The target was a VapC family toxin from Gammaproteobacteria, part of a type II toxin-antitoxin system. The site was a mostly helical surface bordered by a strand and a loop, and the binder was a 72-residue minibinder. All structures and binding outcomes here were computed, and none was tested by experiment.

Target sequence: MSYEVPAVVALDANALISLCGGPSDERTKLEYLLEMLDRKRGLVIIPTPAVSEFLVAADQASHDLMEVLQSKSSVRICPFDLAAAYECSQINAAAIGRGNKRDGVQHNKPWQHIKFDRQIVAIAKCNGAQLIVSDDEGVRACAKRLGIQALSMSDLEFPEHERQAKMPLEAPHPHLGGRG

Starting binder: SEKLMTFEELQEIYEKGEFSPDYKEAILDYIENVLGIKLSDSFKKELLSYPPEDLFTFMENVAIFKEEKENQ

Predicted starting complex, target first:
Amino acid sequence: MSYEVPAVVALDANALISLCGGPSDERTKLEYLLEMLDRKRGLVIIPTPAVSEFLVAADQASHDLMEVLQSKSSVRICPFDLAAAYECSQINAAAIGRGNKRDGVQHNKPWQHIKFDRQIVAIAKCNGAQLIVSDDEGVRACAKRLGIQALSMSDLEFPEHERQAKMPLEAPHPHLGGRG
Amino acid sequence: SEKLMTFEELQEIYEKGEFSPDYKEAILDYIENVLGIKLSDSFKKELLSYPPEDLFTFMENVAIFKEEKENQ
């Protein structure tokens, strides 16, 4: 069974770092995801807090990726603007209403990172993201509380699954075999 | 005239909400010359299109991550 990619997907800094790095399973899966979004005329949301983290982590290597991303009409770099600030305030108020501003996040995670995670999710929501791809458990947990799908990079599929789902068959018959 | 502002000076302007025409360029100068994060010309153009409040928030996040990297 093929999995379906939503029309609007948000990425965090770890996804950008993987796209910028050398060959890896994560990079292959991310490039496939981006290719599928291009084909269906979907949208990739990149929150500026994720860009802030990426620029620090990748240093000079980030320039080439940023140029490529900015050239794509399917990619939108989105700031933490007033709309996102209102959404983030609702996230914070709901956590307090459930009894703790940290909302169950482990005490060893700095409060500043919890705030950063919420900025990512708020921007994604304000821009219509239906899926957030993040290796950060805090980002994924926050997204899920708002009804947004959240996957780690390891949860993404390899291109082989997409090729199998697309193979033209005259009759509905089983898979053609491993093309790994 | 063209001296670098401190983070505290940039923060005071942000908190007052009284932005001069050159405030956003002062933020970009701080990112590049104090935080040492080089920005491409195309990305600078994007950042300059943001309201000054949004650009300050971007700079603040860069500073936080830069400090964390230096402490690891």
């Amino acid at each position: 069974m093929s999995y379906e990619v939503p029309a609007v997907v948000a990425l965090d800094a770890n996804a950008l770092i993987s796209l910028c790095g050398g060959p890896s399973d994560e990079r292959t899966k991310l490039e496939y995801l981006l290719e599928m979004l291009d084909r269906k005329r979907g949208l990739v949301i990149i929150p500026t807090p994720a860009v802030s983290e990426f620029l620090v982590a990748a240093d000079q290597a980030s320039h080439d990726l940023m140029e490529v991303l900015q050239s794509k009409s399917s990619v939108r770099i989105c700031p933490f603007d007033l709309a996102a600030a209102y959404e983030c305030s609702q996230i914070n108020a709901a956590a307090i209403g459930r009894g703790n501003k940290r909302d169950g996040v482990q005490h060893n995670k700095p409060w500043q990172h919890i705030k950063f995670d919420r900025q990512i999710v708020a921007i994604a929501k304000c821009n219509g993201a239906q899926l957030i791809v993040s290796d950060d458990e805090g980002v994924r947990a926050c997204a899920k509380r708002l009804g947004i799908q959240a996957l780690s990079m390891s949860d993404l599929e390899f291109p082989e699954h997409e090729r199998q789902a697309k193979m033209p068959l005259e009759a509905p018959h089983p898979h053609l075999g491993g093309r790994g | 005239s063209e001296k670098l502002m401190t983070f505290e000076e940039l923060q005071e302007i942000y908190e007052k909400g009284e932005f001069s025409p050159d405030y956003k360029e002062a933020i970009l100068d701080y990112i590049e010359n104090v935080l040492g994060i080089k920005l491409s010309d195309s990305f600078k153009k994007e950042l300059l299109s943001y309201p000054p409040e949004d650009l300050f928030t971007f700079m603040e996040n860069v500073a936080i991550f830069k400090e964390e990297k230096e402490n690891q």

The binder lay along the site with helices 3 and 4 and their neighboring loops. Each mutant was made from the best design so far, the incumbent, and compared with it. All substitutions were in the binder.

The first mutant was p.Ser42Arg/p.Asn61Gln. Ser42, in helix 3, hydrogen-bonded to target Glu67 and Gln70, and Asn61, in helix 4, to target Gln119. Predicted binding was improved, and this mutant became the incumbent. Arg42 lay against target Gln70 and Ser71 and bonded to the Gln70 backbone. Gln61 kept the Gln119 bond while reaching target Pro49 and Phe116. Longer polar side chains probably added packing while still making hydrogen bonds, though neither substitution could be credited alone.

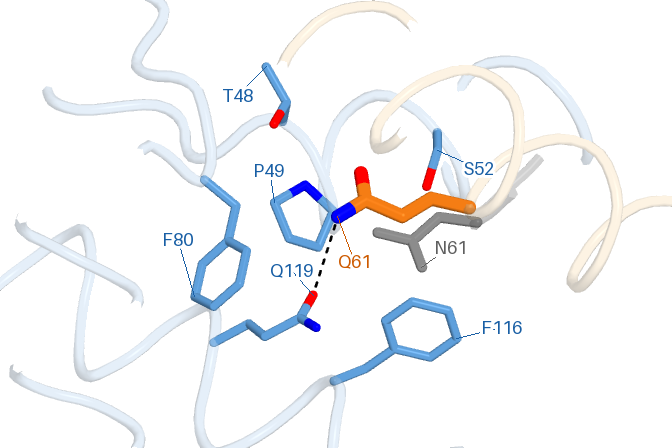
p.Asn61Gln near target Pro49, Phe116 and Gln119, with the old side chain gray, the new one orange and target residues blue. Here and below, any dashes link polar atoms that lie close in one sampled model; the text follows the consensus of the predictions, so the two can differ.

Next came p.Phe65Ala/p.Glu68Leu, both in helix 4. Phe65 covered target Ser52, Glu53, Val56 and Phe116, while Glu68 hydrogen-bonded to target His113. Predicted binding was unchanged, and the incumbent stayed. Ala65 touched the same residues, and Leu68 traded the hydrogen bond for packing against target Pro110, Gln112 and His113. Nonpolar contact may have offset the lost bond.

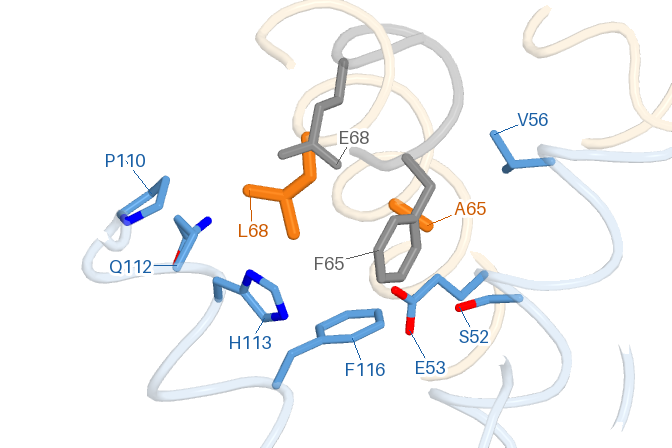
p.Phe65Ala/p.Glu68Leu with target Val56, Pro110, His113 and Phe116.

The substitution p.Val34Asp altered a helix 2 residue with no lasting target contact. The predicted effect was neutral. Asp34 also stayed clear of the target, which probably explains why its charge mattered little.

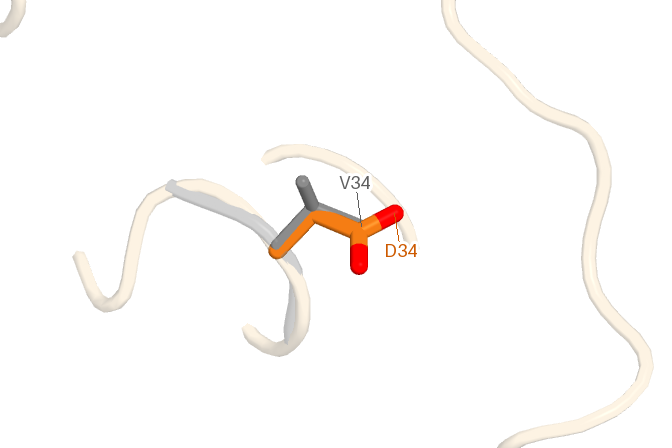
p.Val34Asp, with no target residue near enough to draw.

In p.Lys38Arg/p.Arg42Leu, the loop residue Lys38 had only grazed target Gln60 and His63, whereas Arg42 engaged Gln70 and Ser71. The mutant matched the incumbent in silico and was not kept. Arg38 hydrogen-bonded to Gln60, Leu42 touched only Gln70, and binder Ser40 lost its bond to target Glu67. The gain and losses may have balanced.

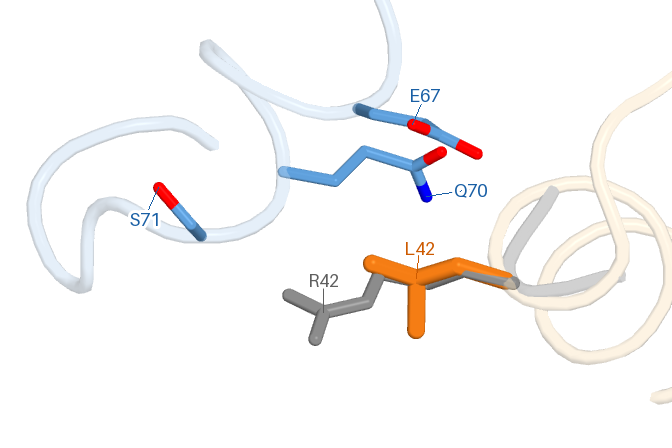
p.Arg42Leu beside target Glu67, Gln70 and Ser71.

The mutant p.Tyr50Phe removed the hydroxyl from a loop residue resting on target Thr48 and Pro79. Predicted binding held steady. Phe50 kept both contacts, suggesting that the ring did the work here.

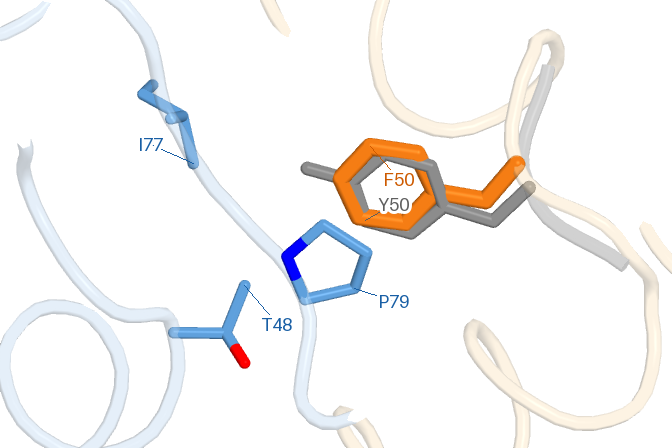
p.Tyr50Phe with target Thr48, Ile77 and Pro79.

Helix 4 was changed again in p.Gln61Tyr/p.Phe65Lys. Gln61 bonded to target Gln119, and both old residues packed against target Phe116. This mutant underperformed in silico and was dropped. Yet Tyr61 kept the Gln119 bond and spread onto target Thr48 and Phe80, while Lys65 formed a salt bridge with target Glu53 and left Ser52. The contacts gave no clear explanation. Crowding by tyrosine, or the cost of stripping water from a lysine beside Val56 and Phe116, may have outweighed the gains.

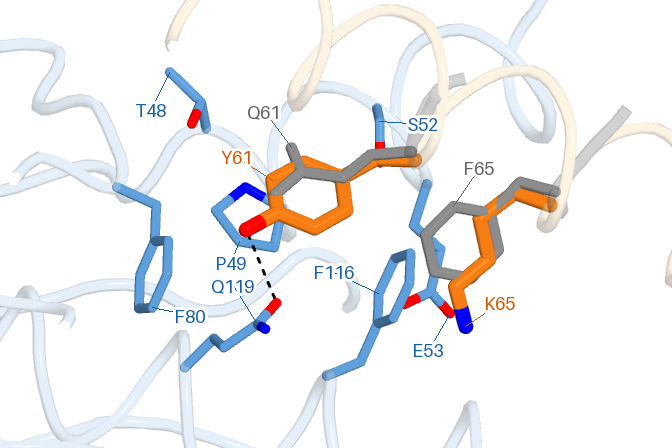
p.Gln61Tyr/p.Phe65Lys among target Pro49, Glu53, Phe116 and Gln119.

The pair p.Ile37Lys/p.Arg42Glu replaced a loop isoleucine lying on target Leu55 and Val56 and reversed the charge of the residue against Gln70 and Ser71. Predicted binding was reduced. Lys37 hydrogen-bonded to target Ser62 and the backbones of Leu55 and Ala58. Glu42 touched only Gln70, and the bond from binder Ser40 to target Glu67 disappeared. Lysine probably suited the hydrophobic patch poorly, and Glu42 may have been repelled by Glu67, but either could have been responsible.

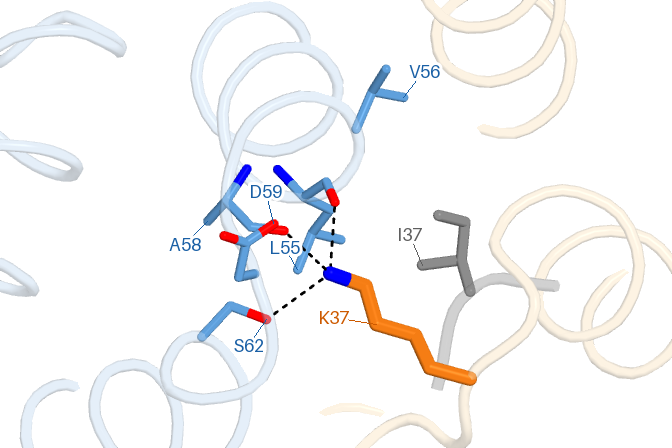
p.Ile37Lys near target Leu55, Val56, Ala58 and Ser62.

With p.Lys66Leu, the change fell on a helix 4 residue that just brushed target Val56. The predicted effect was negative. Leu66 did pack against Val56, but binder Tyr50 lost contact with target Thr48, and binder Glu68 stopped packing against His113. The local contacts did not explain the result, although the distant losses hinted at a shift in how the binder sat.

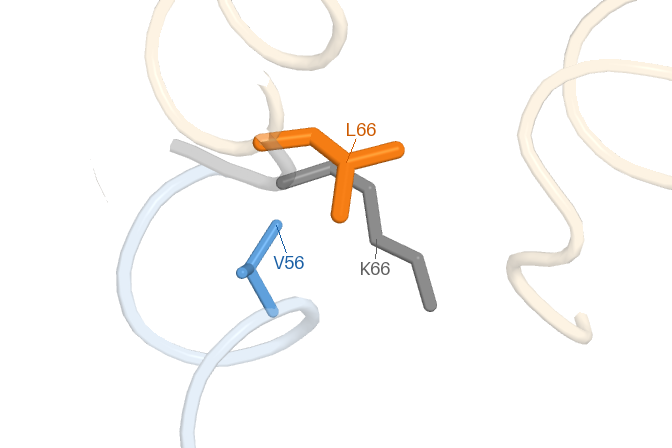
p.Lys66Leu next to target Val56.

The mutant p.Tyr50His/p.Phe65His replaced the ring on target Thr48 and Pro79 and the ring over Ser52, Glu53, Val56 and Phe116. By the model, it was less likely to bind. His50 kept only Pro79. His65 retained its neighbors and added hydrogen bonds to Ser52 and the Glu53 backbone, while binder Gln61 switched its bond from Gln119 to Thr48. Smaller, more polar rings may have suited these partly hydrophobic surfaces less well, though their effects could not be separated.

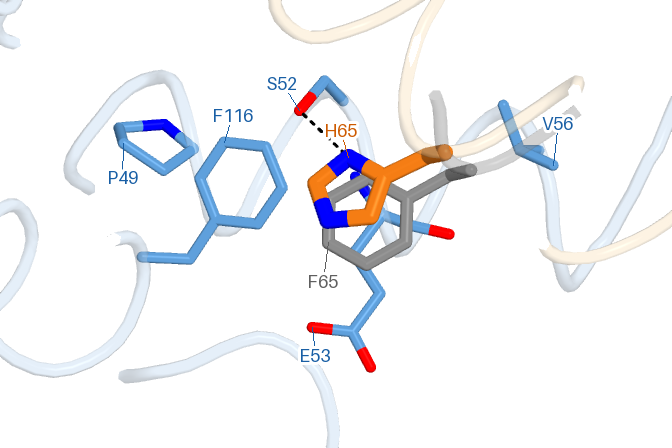
p.Phe65His with target Ser52, Glu53, Val56 and Phe116.

The substitution p.Lys38Asn returned to the loop residue skimming target Gln60 and His63. It left predicted binding unchanged. Asn38 bonded to Gln60, as arginine had, but a hydrogen bond at the rim probably gains little over one to water.

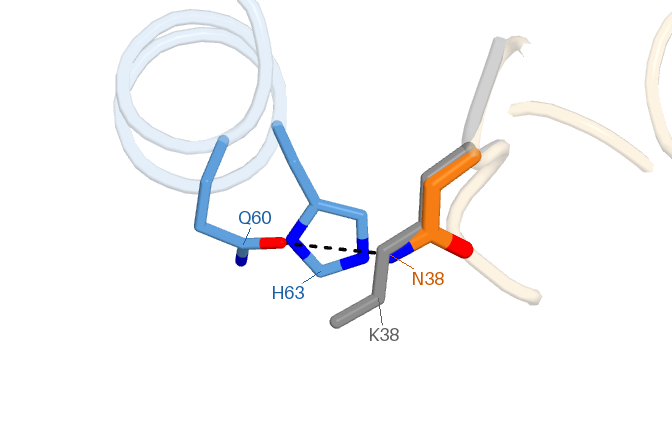
p.Lys38Asn near target Gln60 and His63.

In p.Lys66Asn, a short amide replaced the lysine at the edge of target Val56. The mutant was level with the incumbent in silico. Asn66 hardly reached Val56 either. Taken with the leucine result, this suggested that the position favored a polar side chain but did not need a charge.

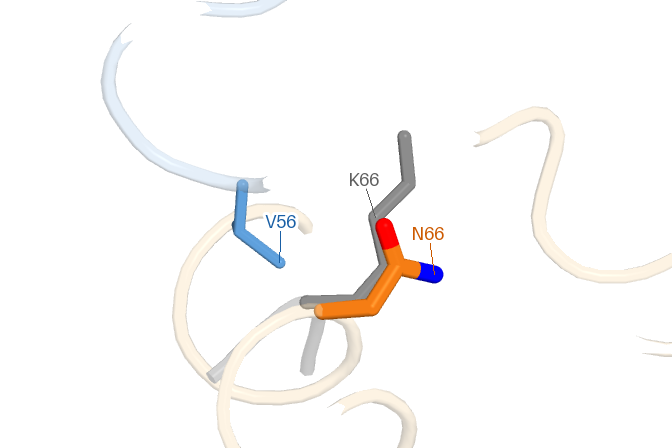
p.Lys66Asn next to target Val56.

The mutant p.Tyr50Trp enlarged the ring on target Thr48 and Pro79. It outperformed the incumbent in silico and took its place. Trp50 kept both contacts and extended to Ile77 on the target's strand. The broader indole probably covered more hydrophobic surface, consistent with phenylalanine's neutral result and histidine's shorter reach. The predicted gain came despite lost hydrogen bonds from binder Arg42 and Phe43 to target Gln70, and a close approach of binder Asp54 to the like-charged target Asp81.

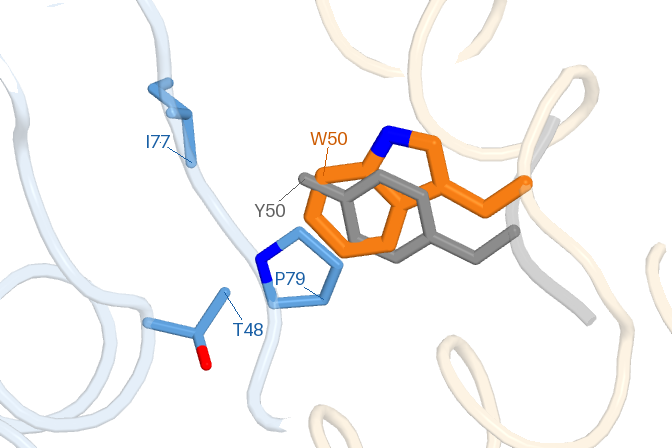
p.Tyr50Trp with target Thr48, Ile77 and Pro79.

On this new background, p.Phe43Leu shrank a helix 3 residue nestled among target Val51, Met66, Gln70 and Ile77. Surprisingly, predicted binding was unchanged. Leu43 touched only Gln70, bonding to it through the binder backbone, and binder Glu46 lost its own bond to Gln70. The contacts did not explain why the lost packing was tolerated.

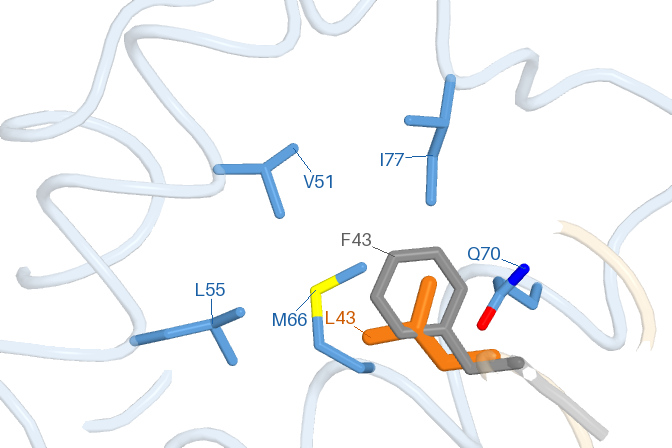
p.Phe43Leu among target Val51, Met66, Gln70 and Ile77.

The substitution p.Phe65Val put a small branched side chain in place of the ring over target Ser52, Glu53, Val56 and Phe116. It was expected neither to help nor to hurt. Val65 reached the same residues, so an aromatic ring appeared unnecessary.

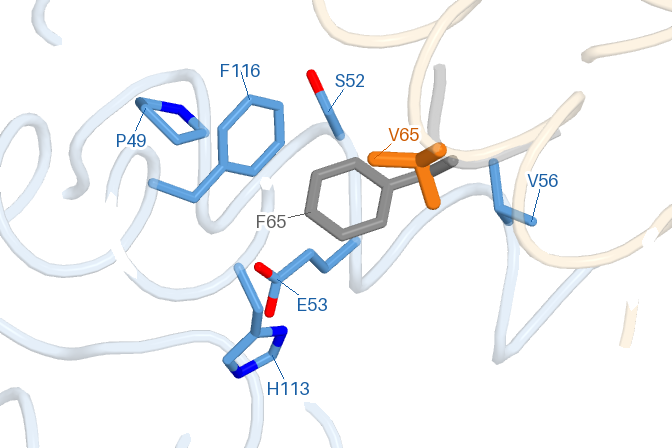
p.Phe65Val with target Ser52, Glu53, Val56 and Phe116.

The mutant p.Phe65Ala cut the same ring back to a methyl group, this time with Glu68 intact. Again the predicted effect was neutral. Ala65 lost target Phe116 but kept Ser52, Glu53 and Val56. Size seemed to matter little here, perhaps because binder Gln61 and Ile64 also covered Phe116.

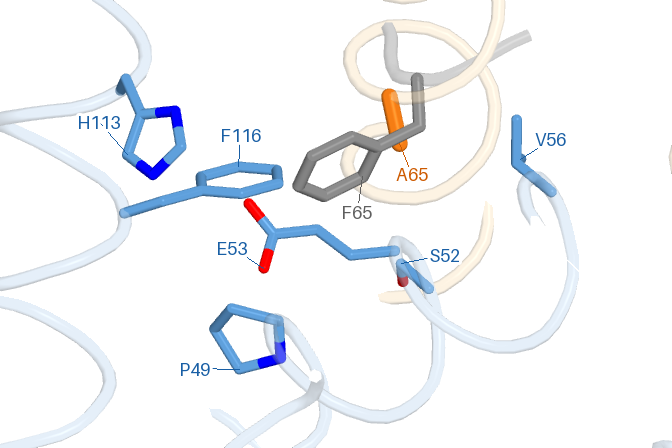
p.Phe65Ala with target Ser52, Glu53, Val56 and Phe116.

In p.Ile64Thr, the old helix 4 residue rested against target Gln112 and Phe116. The mutant was about as likely to bind as the incumbent, by the model. Thr64 preserved both contacts, probably because it shares isoleucine's branching near the backbone.

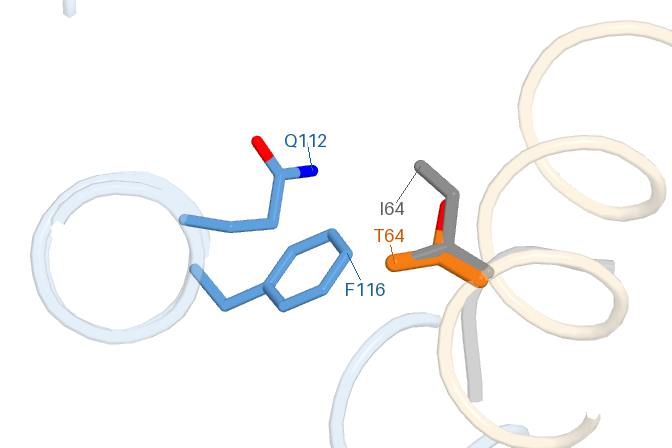
p.Ile64Thr beside target Gln112 and Phe116.

The pair p.Phe43Leu/p.Thr57Ile changed the ring among target Val51, Met66, Gln70 and Ile77, along with a helix 4 threonine touching target Phe80. Predicted binding stayed where it was. Leu43 again kept only Gln70, and Ile57 still touched just Phe80. Since Leu43 alone had been neutral, the more hydrophobic Ile57 apparently added little.

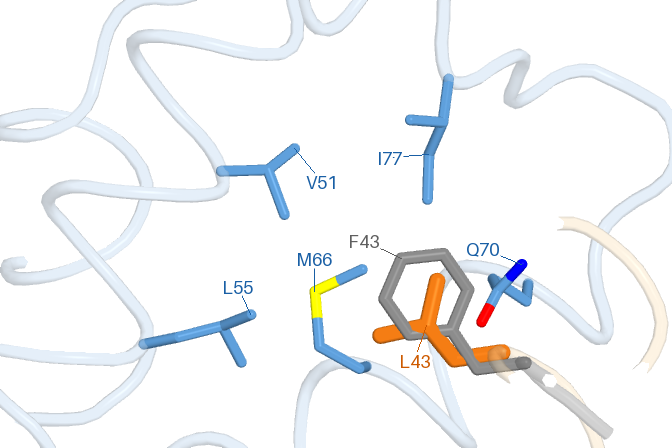
p.Phe43Leu near target Val51, Met66, Gln70 and Ile77.

The mutant p.Ile64Thr/p.Phe65Ala trimmed adjacent residues that both lay on target Phe116. It performed like the incumbent in silico and was not kept. Thr64 held Gln112 and Phe116, Ala65 lost Phe116, and binder Glu68 let go of target His113. This end of helix 4 seemed to tolerate lighter contact.

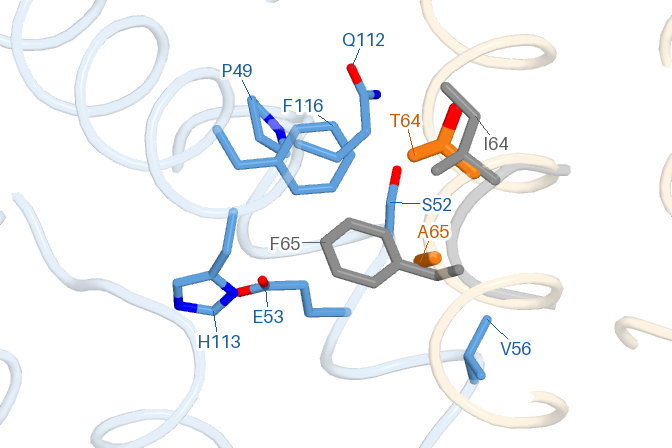
p.Ile64Thr/p.Phe65Ala with target Val56, Gln112, His113 and Phe116.

The best design overall carried p.Ser42Arg/p.Tyr50Trp/p.Asn61Gln. Its predicted binding was greatly improved over the start, and its interface was modelled with confidence. In that model, Arg42 formed a salt bridge with target Glu67, and Gln61 hydrogen-bonded to target Thr48 and Gln119.

Final binder: SEKLMTFEELQEIYEKGEFSPDYKEAILDYIENVLGIKLSDRFKKELLSWPPEDLFTFMEQVAIFKEEKENQ

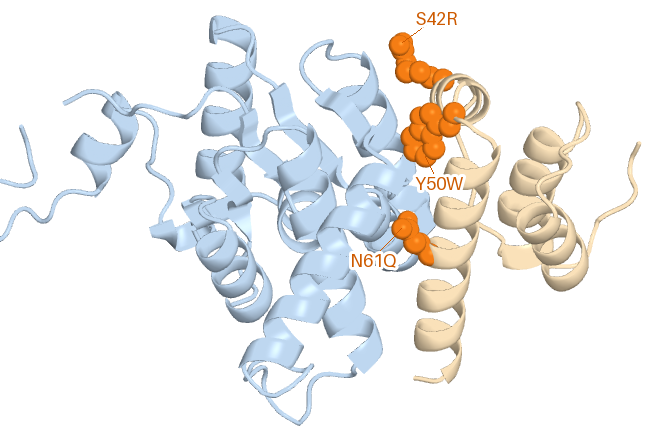
The final complex, with the target pale blue, the binder pale orange and side chains that differ from the start as orange spheres.

For this target, the predictions favored a large aromatic at binder position 50, with tryptophan spanning target Thr48, Ile77 and Pro79. As a pair, they also favored long polar side chains: arginine at 42 beside target Glu67 and Gln70, and glutamine at 61 between target Pro49, Phe116 and Gln119. Binder Ile37 and Phe58 supplied hydrophobic contact along the target helix running from Thr48 to Val56, although Phe58 was never varied. Smaller side chains were tolerated at 43, 64 and 65, and new hydrogen bonds from 38 brought no predicted gain.

The predictions disfavored leucine at 66. They also disfavored Lys37 with Glu42, Tyr61 with Lys65, and His50 with His65, each tested only as a pair. Those pairs suggested keeping charged or polar replacements off the hydrophobic surfaces around target Leu55, Val56, Pro79 and Phe116, and acids away from target Glu67, even when they offered new hydrogen bonds or a salt bridge.